Engineer: The target is a CBS domain-containing protein from Hyphomicrobiales.

Target sequence: MTVASILGRKKNASLISCKPSDSIETIARRLAEHRIGAIFIIDVKDNLVGIVSERDIVRNMASDGAAALTNTASDIMTEDVVTCLPSDTVTMLMGLMTENRVRHIPVVVDGHIEGVVSIGDVVKARIAAAEREAAEMMQYISSGG

Starting minibinder: MTYFEAQAELAKLNRKLLDKLDEAESSEGDKEDELIDELMDLFYEVNVIEKENKKNLKEFIKEFQDYLNQ

Predicted complex (target, then binder):
Amino acid sequence: MTVASILGRKKNASLISCKPSDSIETIARRLAEHRIGAIFIIDVKDNLVGIVSERDIVRNMASDGAAALTNTASDIMTEDVVTCLPSDTVTMLMGLMTENRVRHIPVVVDGHIEGVVSIGDVVKARIAAAEREAAEMMQYISSGG
Amino acid sequence: MTYFEAQAELAKLNRKLLDKLDEAESSEGDKEDELIDELMDLFYEVNVIEKENKKNLKEFIKEFQDYLNQ
């Protein structure tokens, strides 16, 4: 089972994102509005350029106080975003999540986000893949090979 | 570990993954973070057994094919 298969089965809402030029205040409003803990930063060419978390905002406000509210996403974002491809396997995704300690991985093709895969998506896909493999082995043996 | 023994272990681990995910989704804060770390540890265990299982599967299929040619 691949990442593409996972994306095809999800009810995909529109991707929630912010621009590099958006202020921390705008980012915080978006996080609260959508009840999410982190938001991807996408530039005008639809390239994924970073991620901003609630922790990033809190840390910046603790440092700069009220002035932090005018800092932009590009000022505080993490640029080294762990991503995956639609062709990646569930096993590869499990490795990426474990190695990088991330709960969500954006699916990116040519710089553009196609969707996001969660750790819950991976667990459920893992179970489905294991069941399919077992069924295919039984069918192969029963058919003589 | 045989192919079937590995499949049994994987089934147990898959159940643990589902249980841990459900517990994490109903938790918050430090408890949730701890459960997610444990879930990632289970990912590691699964990957190790799956890698060994794929090697054993090739051996199993070869033995079965050899048996059929008798």

Analyst: All structures and binding changes here are computed predictions, not measurements.

Engineer: The first trial puts isoleucine in place of the binder's Leu10 and Leu21, on helix 1. Leu10 grazes the target's Arg126, while Leu21 rests against its Gly120, Val123 and Lys124. What happens?

Analyst: The pair is predicted to impair binding, so the start remains the working design. No reliable pose emerges. Branching nearer the backbone may fit poorly at either site.

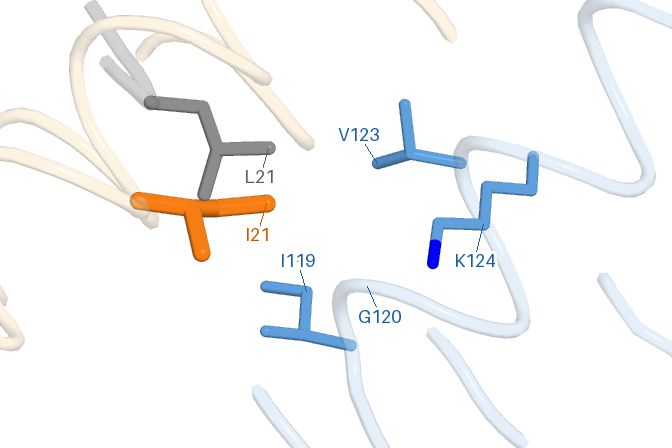
Isoleucine (orange) in place of Leu21 (gray), with target residues Gly120, Val123 and Lys124 (blue). In every panel, a dashed line is a polar contact in that particular model; the text counts only contacts that most of the models share.

Engineer: On helix 2, what about aspartate in place of Glu32 and serine in place of Met40? Glu32 brushes the target's Arg103; Met40 contacts its Thr98, Arg101, Val102 and Ile119.

Analyst: Predicted binding is impaired, and the pose is uncertain. Serine may leave a hydrophobic patch uncovered, though either edit could be responsible.

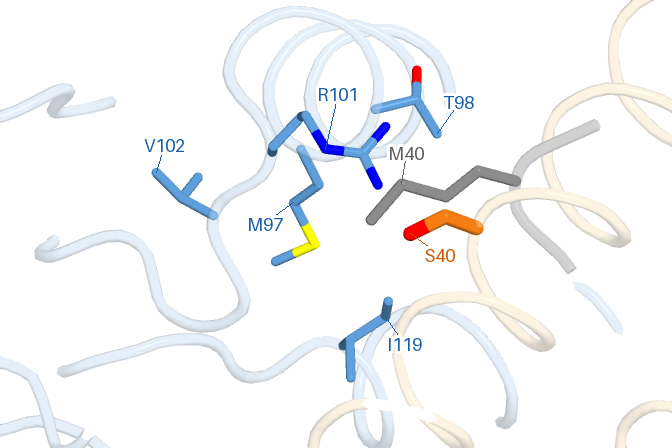
Serine in place of Met40, with target Thr98, Arg101, Val102 and Ile119.

Engineer: And glutamine in place of Asp37, which forms a salt bridge with the target's Arg101?

Analyst: That is predicted to impair binding, with no dependable pose. Neutral glutamine cannot keep the charge pairing, which probably matters.

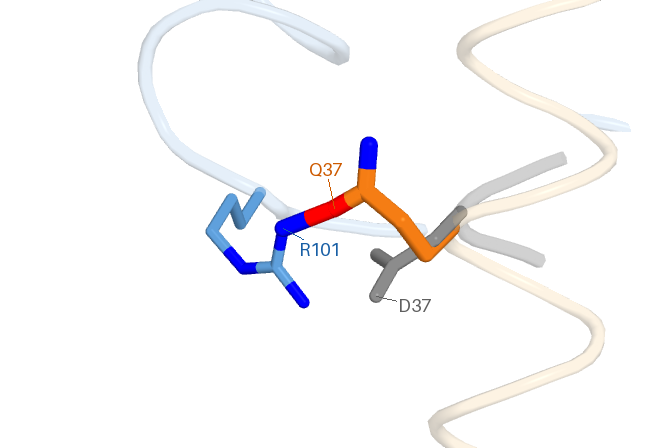
Glutamine in place of Asp37, with target Arg101.

Engineer: Lys54, on helix 2, has no lasting target contact. What does glutamine in place of Lys54 do?

Analyst: It impairs predicted binding and leaves the placement unclear. The contacts offer no explanation.

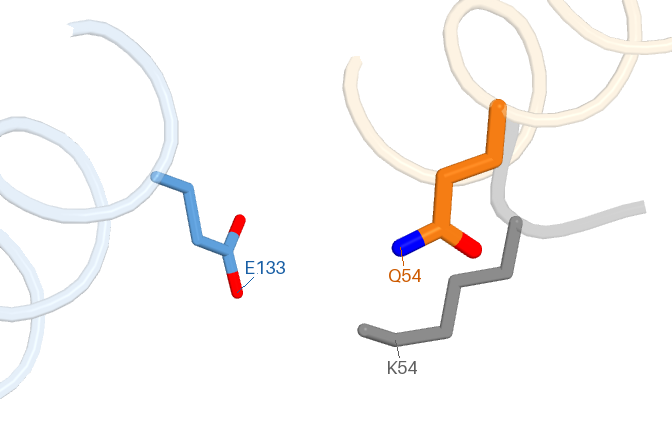
Glutamine in place of Lys54, with target Glu133.

Engineer: And arginine in place of Lys54?

Analyst: This too is predicted to impair binding, without a settled pose. Arginine keeps the positive charge, so charge alone cannot explain both results.

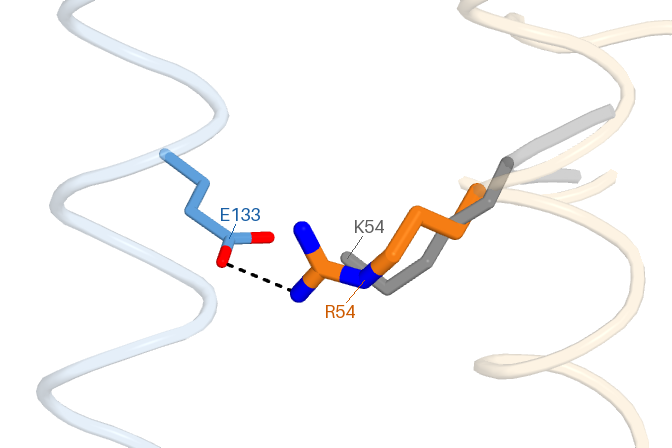
Arginine in place of Lys54, with target Glu133.

Engineer: Next come tyrosine in place of Leu39, which touches the target's Ile119, and alanine in place of Val46, which meets its Met94 and Arg126.

Analyst: Together they are predicted to impair binding. The pose is unreliable; tyrosine might crowd its site, or alanine might leave a gap.

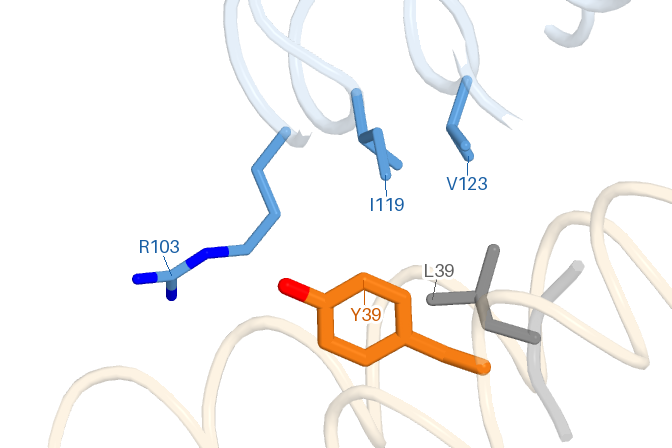
Tyrosine in place of Leu39, with target Arg103, Ile119 and Val123.

Engineer: How about tyrosine in place of Leu18, which leans on the target's Ile127?

Analyst: Predicted binding is about unchanged, and the edit is not kept. Tyrosine still meets Ile127, suggesting room for a ring. The binder's Glu25 and Phe60 gain contacts with the target's Lys124 and Met137, respectively, without evident benefit.

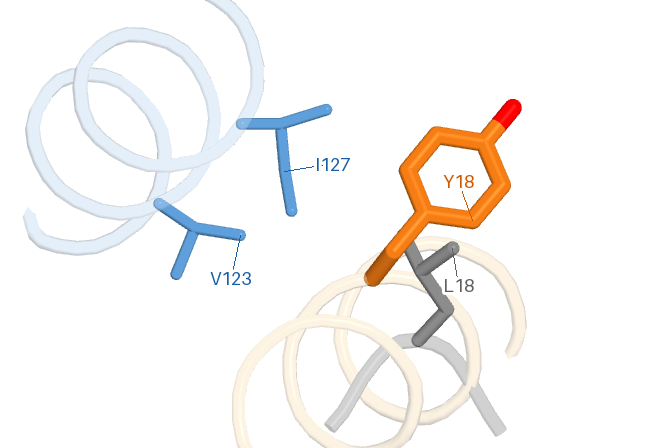
Tyrosine in place of Leu18, with target Val123 and Ile127.

Engineer: Now take isoleucine in place of both Met40, on the target's patch around Thr98, and Val46, against its Met94 and Arg126.

Analyst: This is predicted to improve binding greatly and becomes the working design. Ile40 contacts the target's Thr98 and Arg101, and Ile46 its Met94. Salt bridges appear from binder Glu25 to target Lys124 and binder Asp41 to target Arg101. Compact hydrophobic side chains may seat helix 2 better, but neither edit is tested alone.

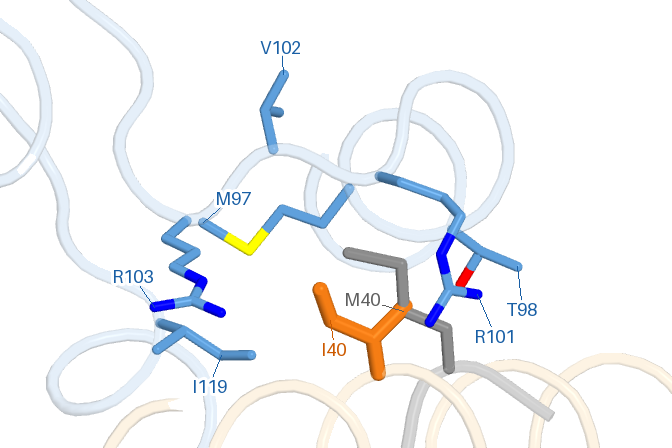
Isoleucine in place of Met40, with target Thr98, Arg101, Val102 and Ile119.

Engineer: What about glutamine in place of Glu28, a loop residue paired with the target's Arg35, plus alanine in place of Leu39, which covers its Ile119?

Analyst: Predicted binding is severely impaired, and no trustworthy pose remains. Lost hydrophobic cover is a plausible cause, though a salt bridge is removed too.

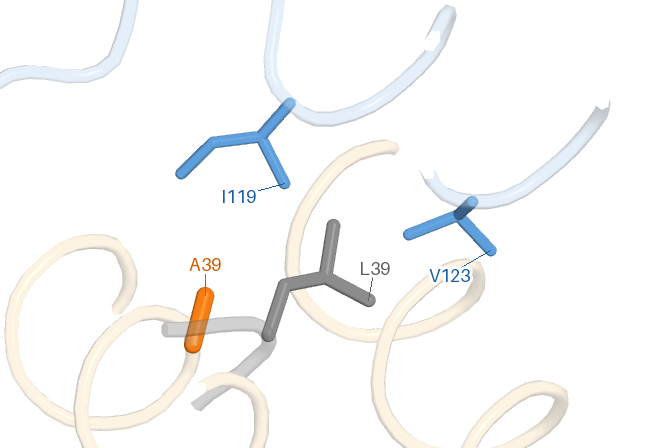
Alanine in place of Leu39, with target Ile119 and Val123.

Engineer: Suppose we use glutamine in place of Tyr3 and serine in place of Asp41. Tyr3 touches the target's Met137, and Asp41 pairs with its Arg101.

Analyst: The combination is predicted to impair binding. Neither replacement holds a target contact, although the binder's Ile46 reaches the target's Arg126. Either lost interaction could account for it.

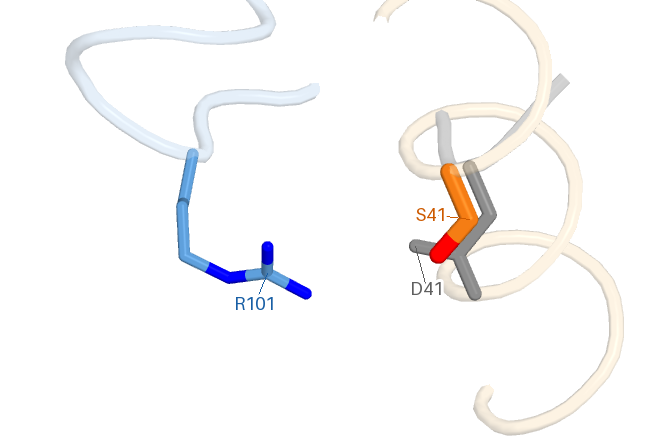
Serine in place of Asp41, with target Arg101.

Engineer: And arginine in place of Glu28, the partner of the target's Arg35?

Analyst: Predicted binding holds about level, so the working design stands. The salt bridge disappears and seems dispensable, which points toward Ala39 in the earlier pair.

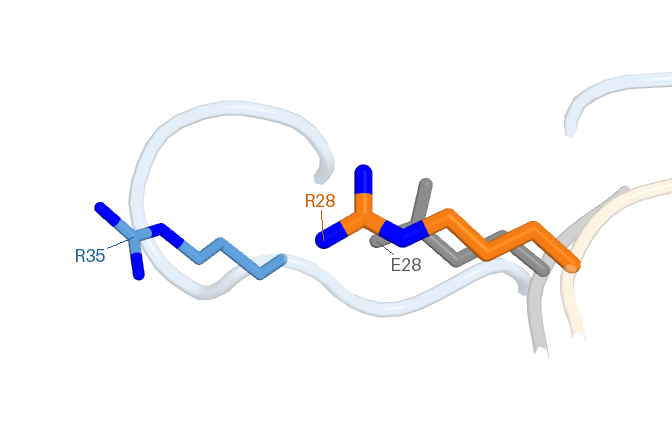
Arginine in place of Glu28, with target Arg35.

Engineer: What does arginine in place of Leu21 do, where leucine lies against the target's Gly120, Val123 and Lys124?

Analyst: It is predicted to impair binding sharply. Arginine retains Gly120 and Val123 but loses Lys124, as does the binder's Glu25. A positive charge probably suits neither this hydrophobic spot nor the neighboring lysine.

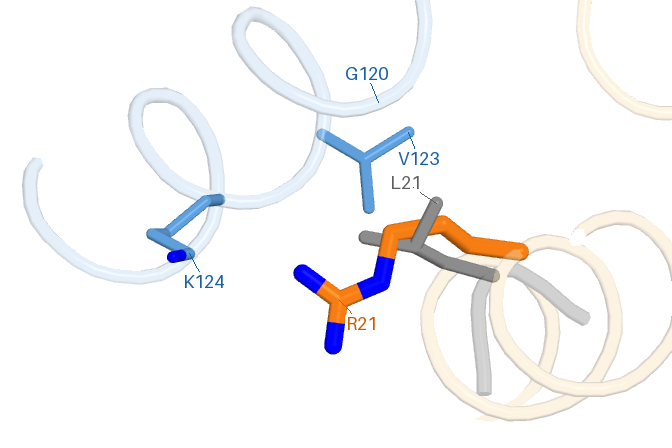
Arginine in place of Leu21, with target Gly120, Val123 and Lys124.

Engineer: Gln65, late in helix 2, has no steady partner on the target. What about aspartate in place of Gln65?

Analyst: That is predicted to improve binding, and it joins the working design. Aspartate hydrogen-bonds to the target's Tyr140. The binder's Tyr3 and Gln7 gain hydrogen bonds to target Glu133, and its Phe4 meets target Met137, though the Glu25 salt bridge goes. The binder's ends may settle better against this target helix.

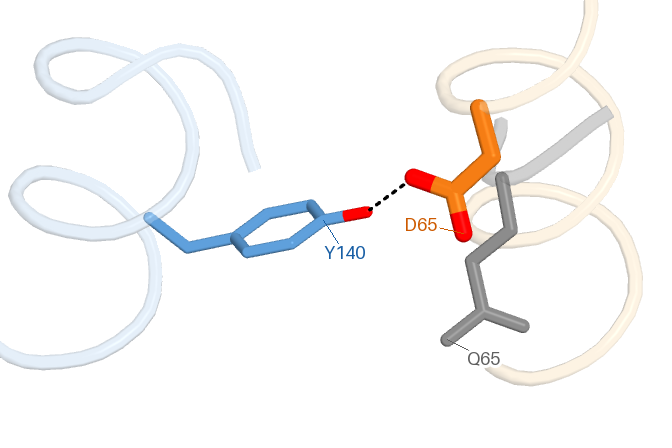
Aspartate in place of Gln65, with target Tyr140.

Engineer: Consider isoleucine in place of Asp33, which pairs with the target's Arg103, and valine in place of Asn47, which touches its Met94.

Analyst: Predicted binding is greatly impaired. Ile33 only skims Arg103, while Val47 keeps Met94. Binder Glu50 gains a hydrogen bond to target Thr91, but the new Tyr3, Phe4 and Gln7 contacts vanish. The missing salt bridge may contribute, though the edits are not separated.

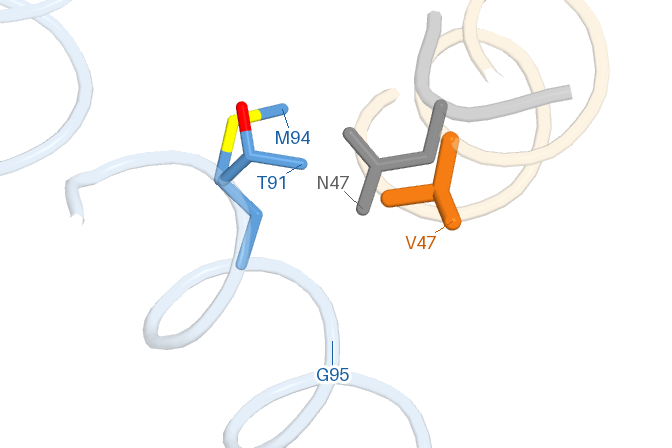
Valine in place of Asn47, with target Thr91, Met94 and Gly95.

Engineer: And tryptophan in place of Ile40, which now contacts the target's Thr98, Arg101 and Ile119?

Analyst: It is predicted to impair binding heavily. The ring reaches the target's Met97 and Val102 but leaves Arg101. Despite gains elsewhere, the binder's Gln7, Leu21 and Asp33 lose the target's Glu133, Lys124 and Arg103, respectively. Its bulk probably shifts the binder.

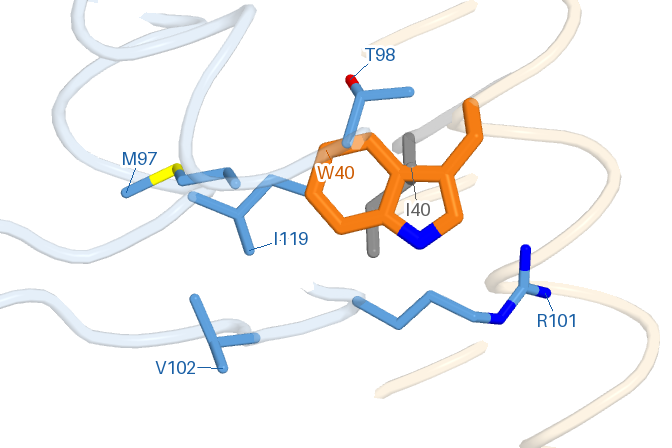
Tryptophan in place of Ile40, with target Met97, Thr98, Arg101, Val102 and Ile119.

Engineer: Asn14 hydrogen-bonds to the target's Arg126 and touches its Ile127. What happens with threonine in place of Asn14?

Analyst: Predicted binding suffers badly. Threonine keeps Ile127 but loses the hydrogen bond, and the binder's Tyr3, Phe4 and Gln7 lose their recent gains. Asparagine's longer reach may anchor helix 1.

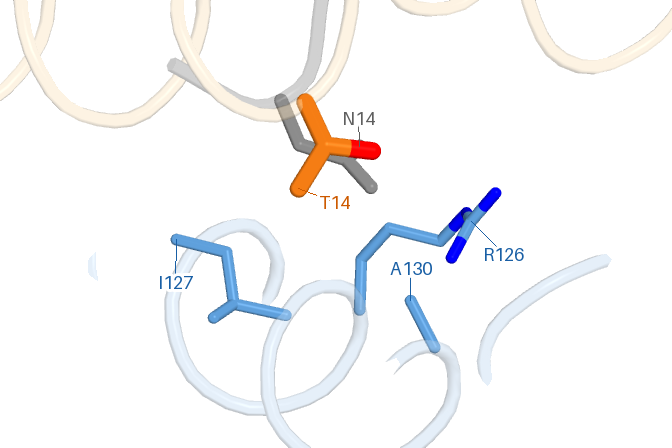
Threonine in place of Asn14, with target Arg126, Ile127 and Ala130.

Engineer: What about aspartate in place of Glu28, now without a partner, and tyrosine in place of Phe43, nestled among the target's Met94, Met97, Ile119, Val122 and Val123?

Analyst: They are predicted to impair binding substantially. Asp28 stays unengaged. Tyr43 keeps Met94 and Val122 but trades the rest for the target's Arg126. Binder Glu32 and Leu39 gain contacts, while the Tyr3, Phe4 and Gln7 gains disappear. A hydroxyl may be unwelcome in this hydrophobic pocket, though that edit is not isolated.

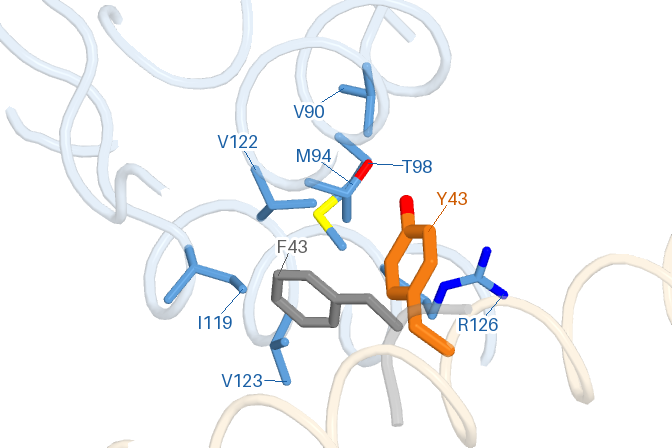
Tyrosine in place of Phe43, with target Met94, Ile119, Val122, Val123 and Arg126.

Engineer: And serine in place of Glu50, which forms a salt bridge with the target's Arg126 but lies near its Glu133?

Analyst: Predicted binding scarcely moves, and the edit is left out. Serine only brushes Arg126, and the binder's Gln7 loses Glu133. Relief from like-charge repulsion may offset the lost attraction.

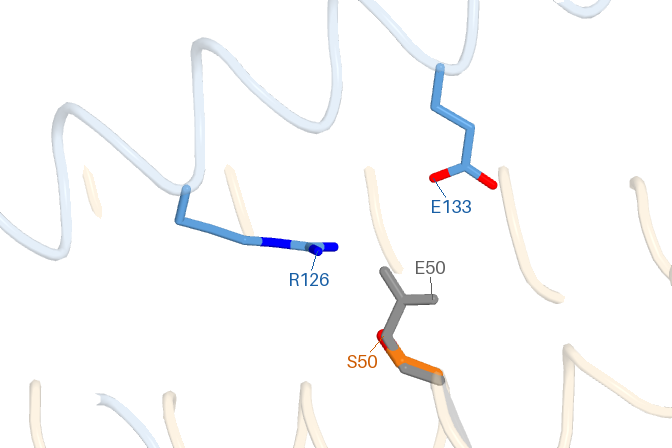
Serine in place of Glu50, with target Arg126 and Glu133.

Engineer: What about serine in place of Met1, at the binder's tip, with no stable target contact?

Analyst: It is predicted to improve binding and is kept. Serine makes no stable contact either, so the contacts leave this unexplained.

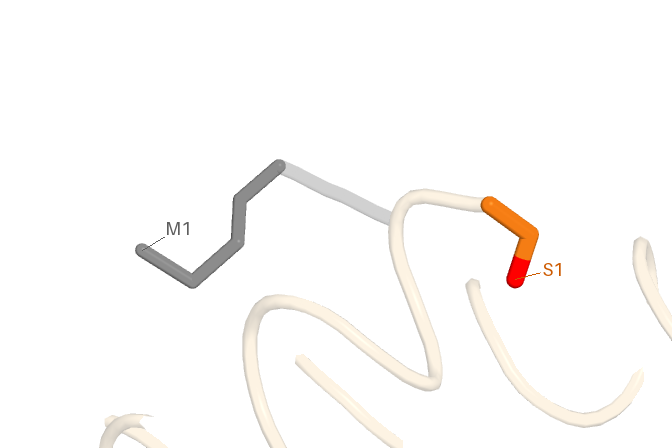
Serine in place of Met1, with the old binder overlaid on the new pose and no target residue close enough to draw.

Engineer: Which design is best overall?

Analyst: The one carrying Ser1, Ile40, Ile46 and Asp65. It is predicted to bind far better than the start, with a confidently modelled interface.

Final sequence: STYFEAQAELAKLNRKLLDKLDEAESSEGDKEDELIDELIDLFYEINVIEKENKKNLKEFIKEFDDYLNQ

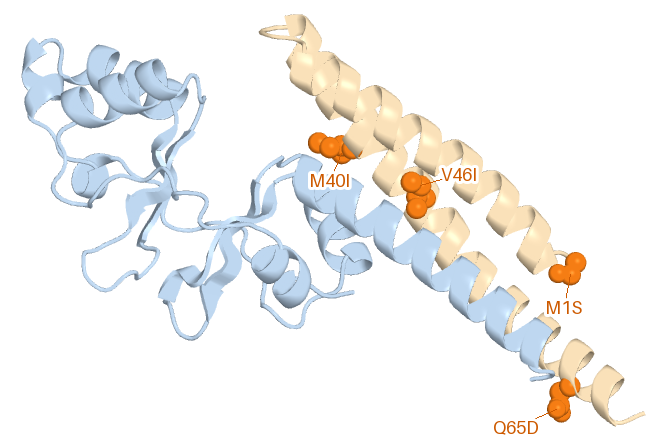
The final complex, with the target pale blue, the binder pale orange and changed side chains as orange spheres.

Engineer: So what does this target want from a binder?

Analyst: The predictions favor a hydrophobic core: Phe43 in the target's pocket around Met94 and Val122, Leu21 and Leu39 over its Val123 and Ile119, and isoleucines at 40 and 46, supported as a pair.

Around that, they favor Asn14 hydrogen-bonding to the target's Arg126 and acidic residues facing its Arg101 and Arg103: Asp37 most clearly, with Asp33 and Asp41 tested only in paired edits. Asp65 is favored near the target's Tyr140, where the binder's aromatic Tyr3, Phe4, Phe60 and Phe64 cover the stretch from target Met137 onward. Ser1 and Lys54 are preferred for unclear reasons, while positions 18, 28 and 50 tolerate the single edits tried.

The predictions argue against positive charge at 21, tryptophan's bulk at 40, threonine at 14 and neutralizing 37, and, less certainly, against shrinking 39 or adding a hydroxyl at 43.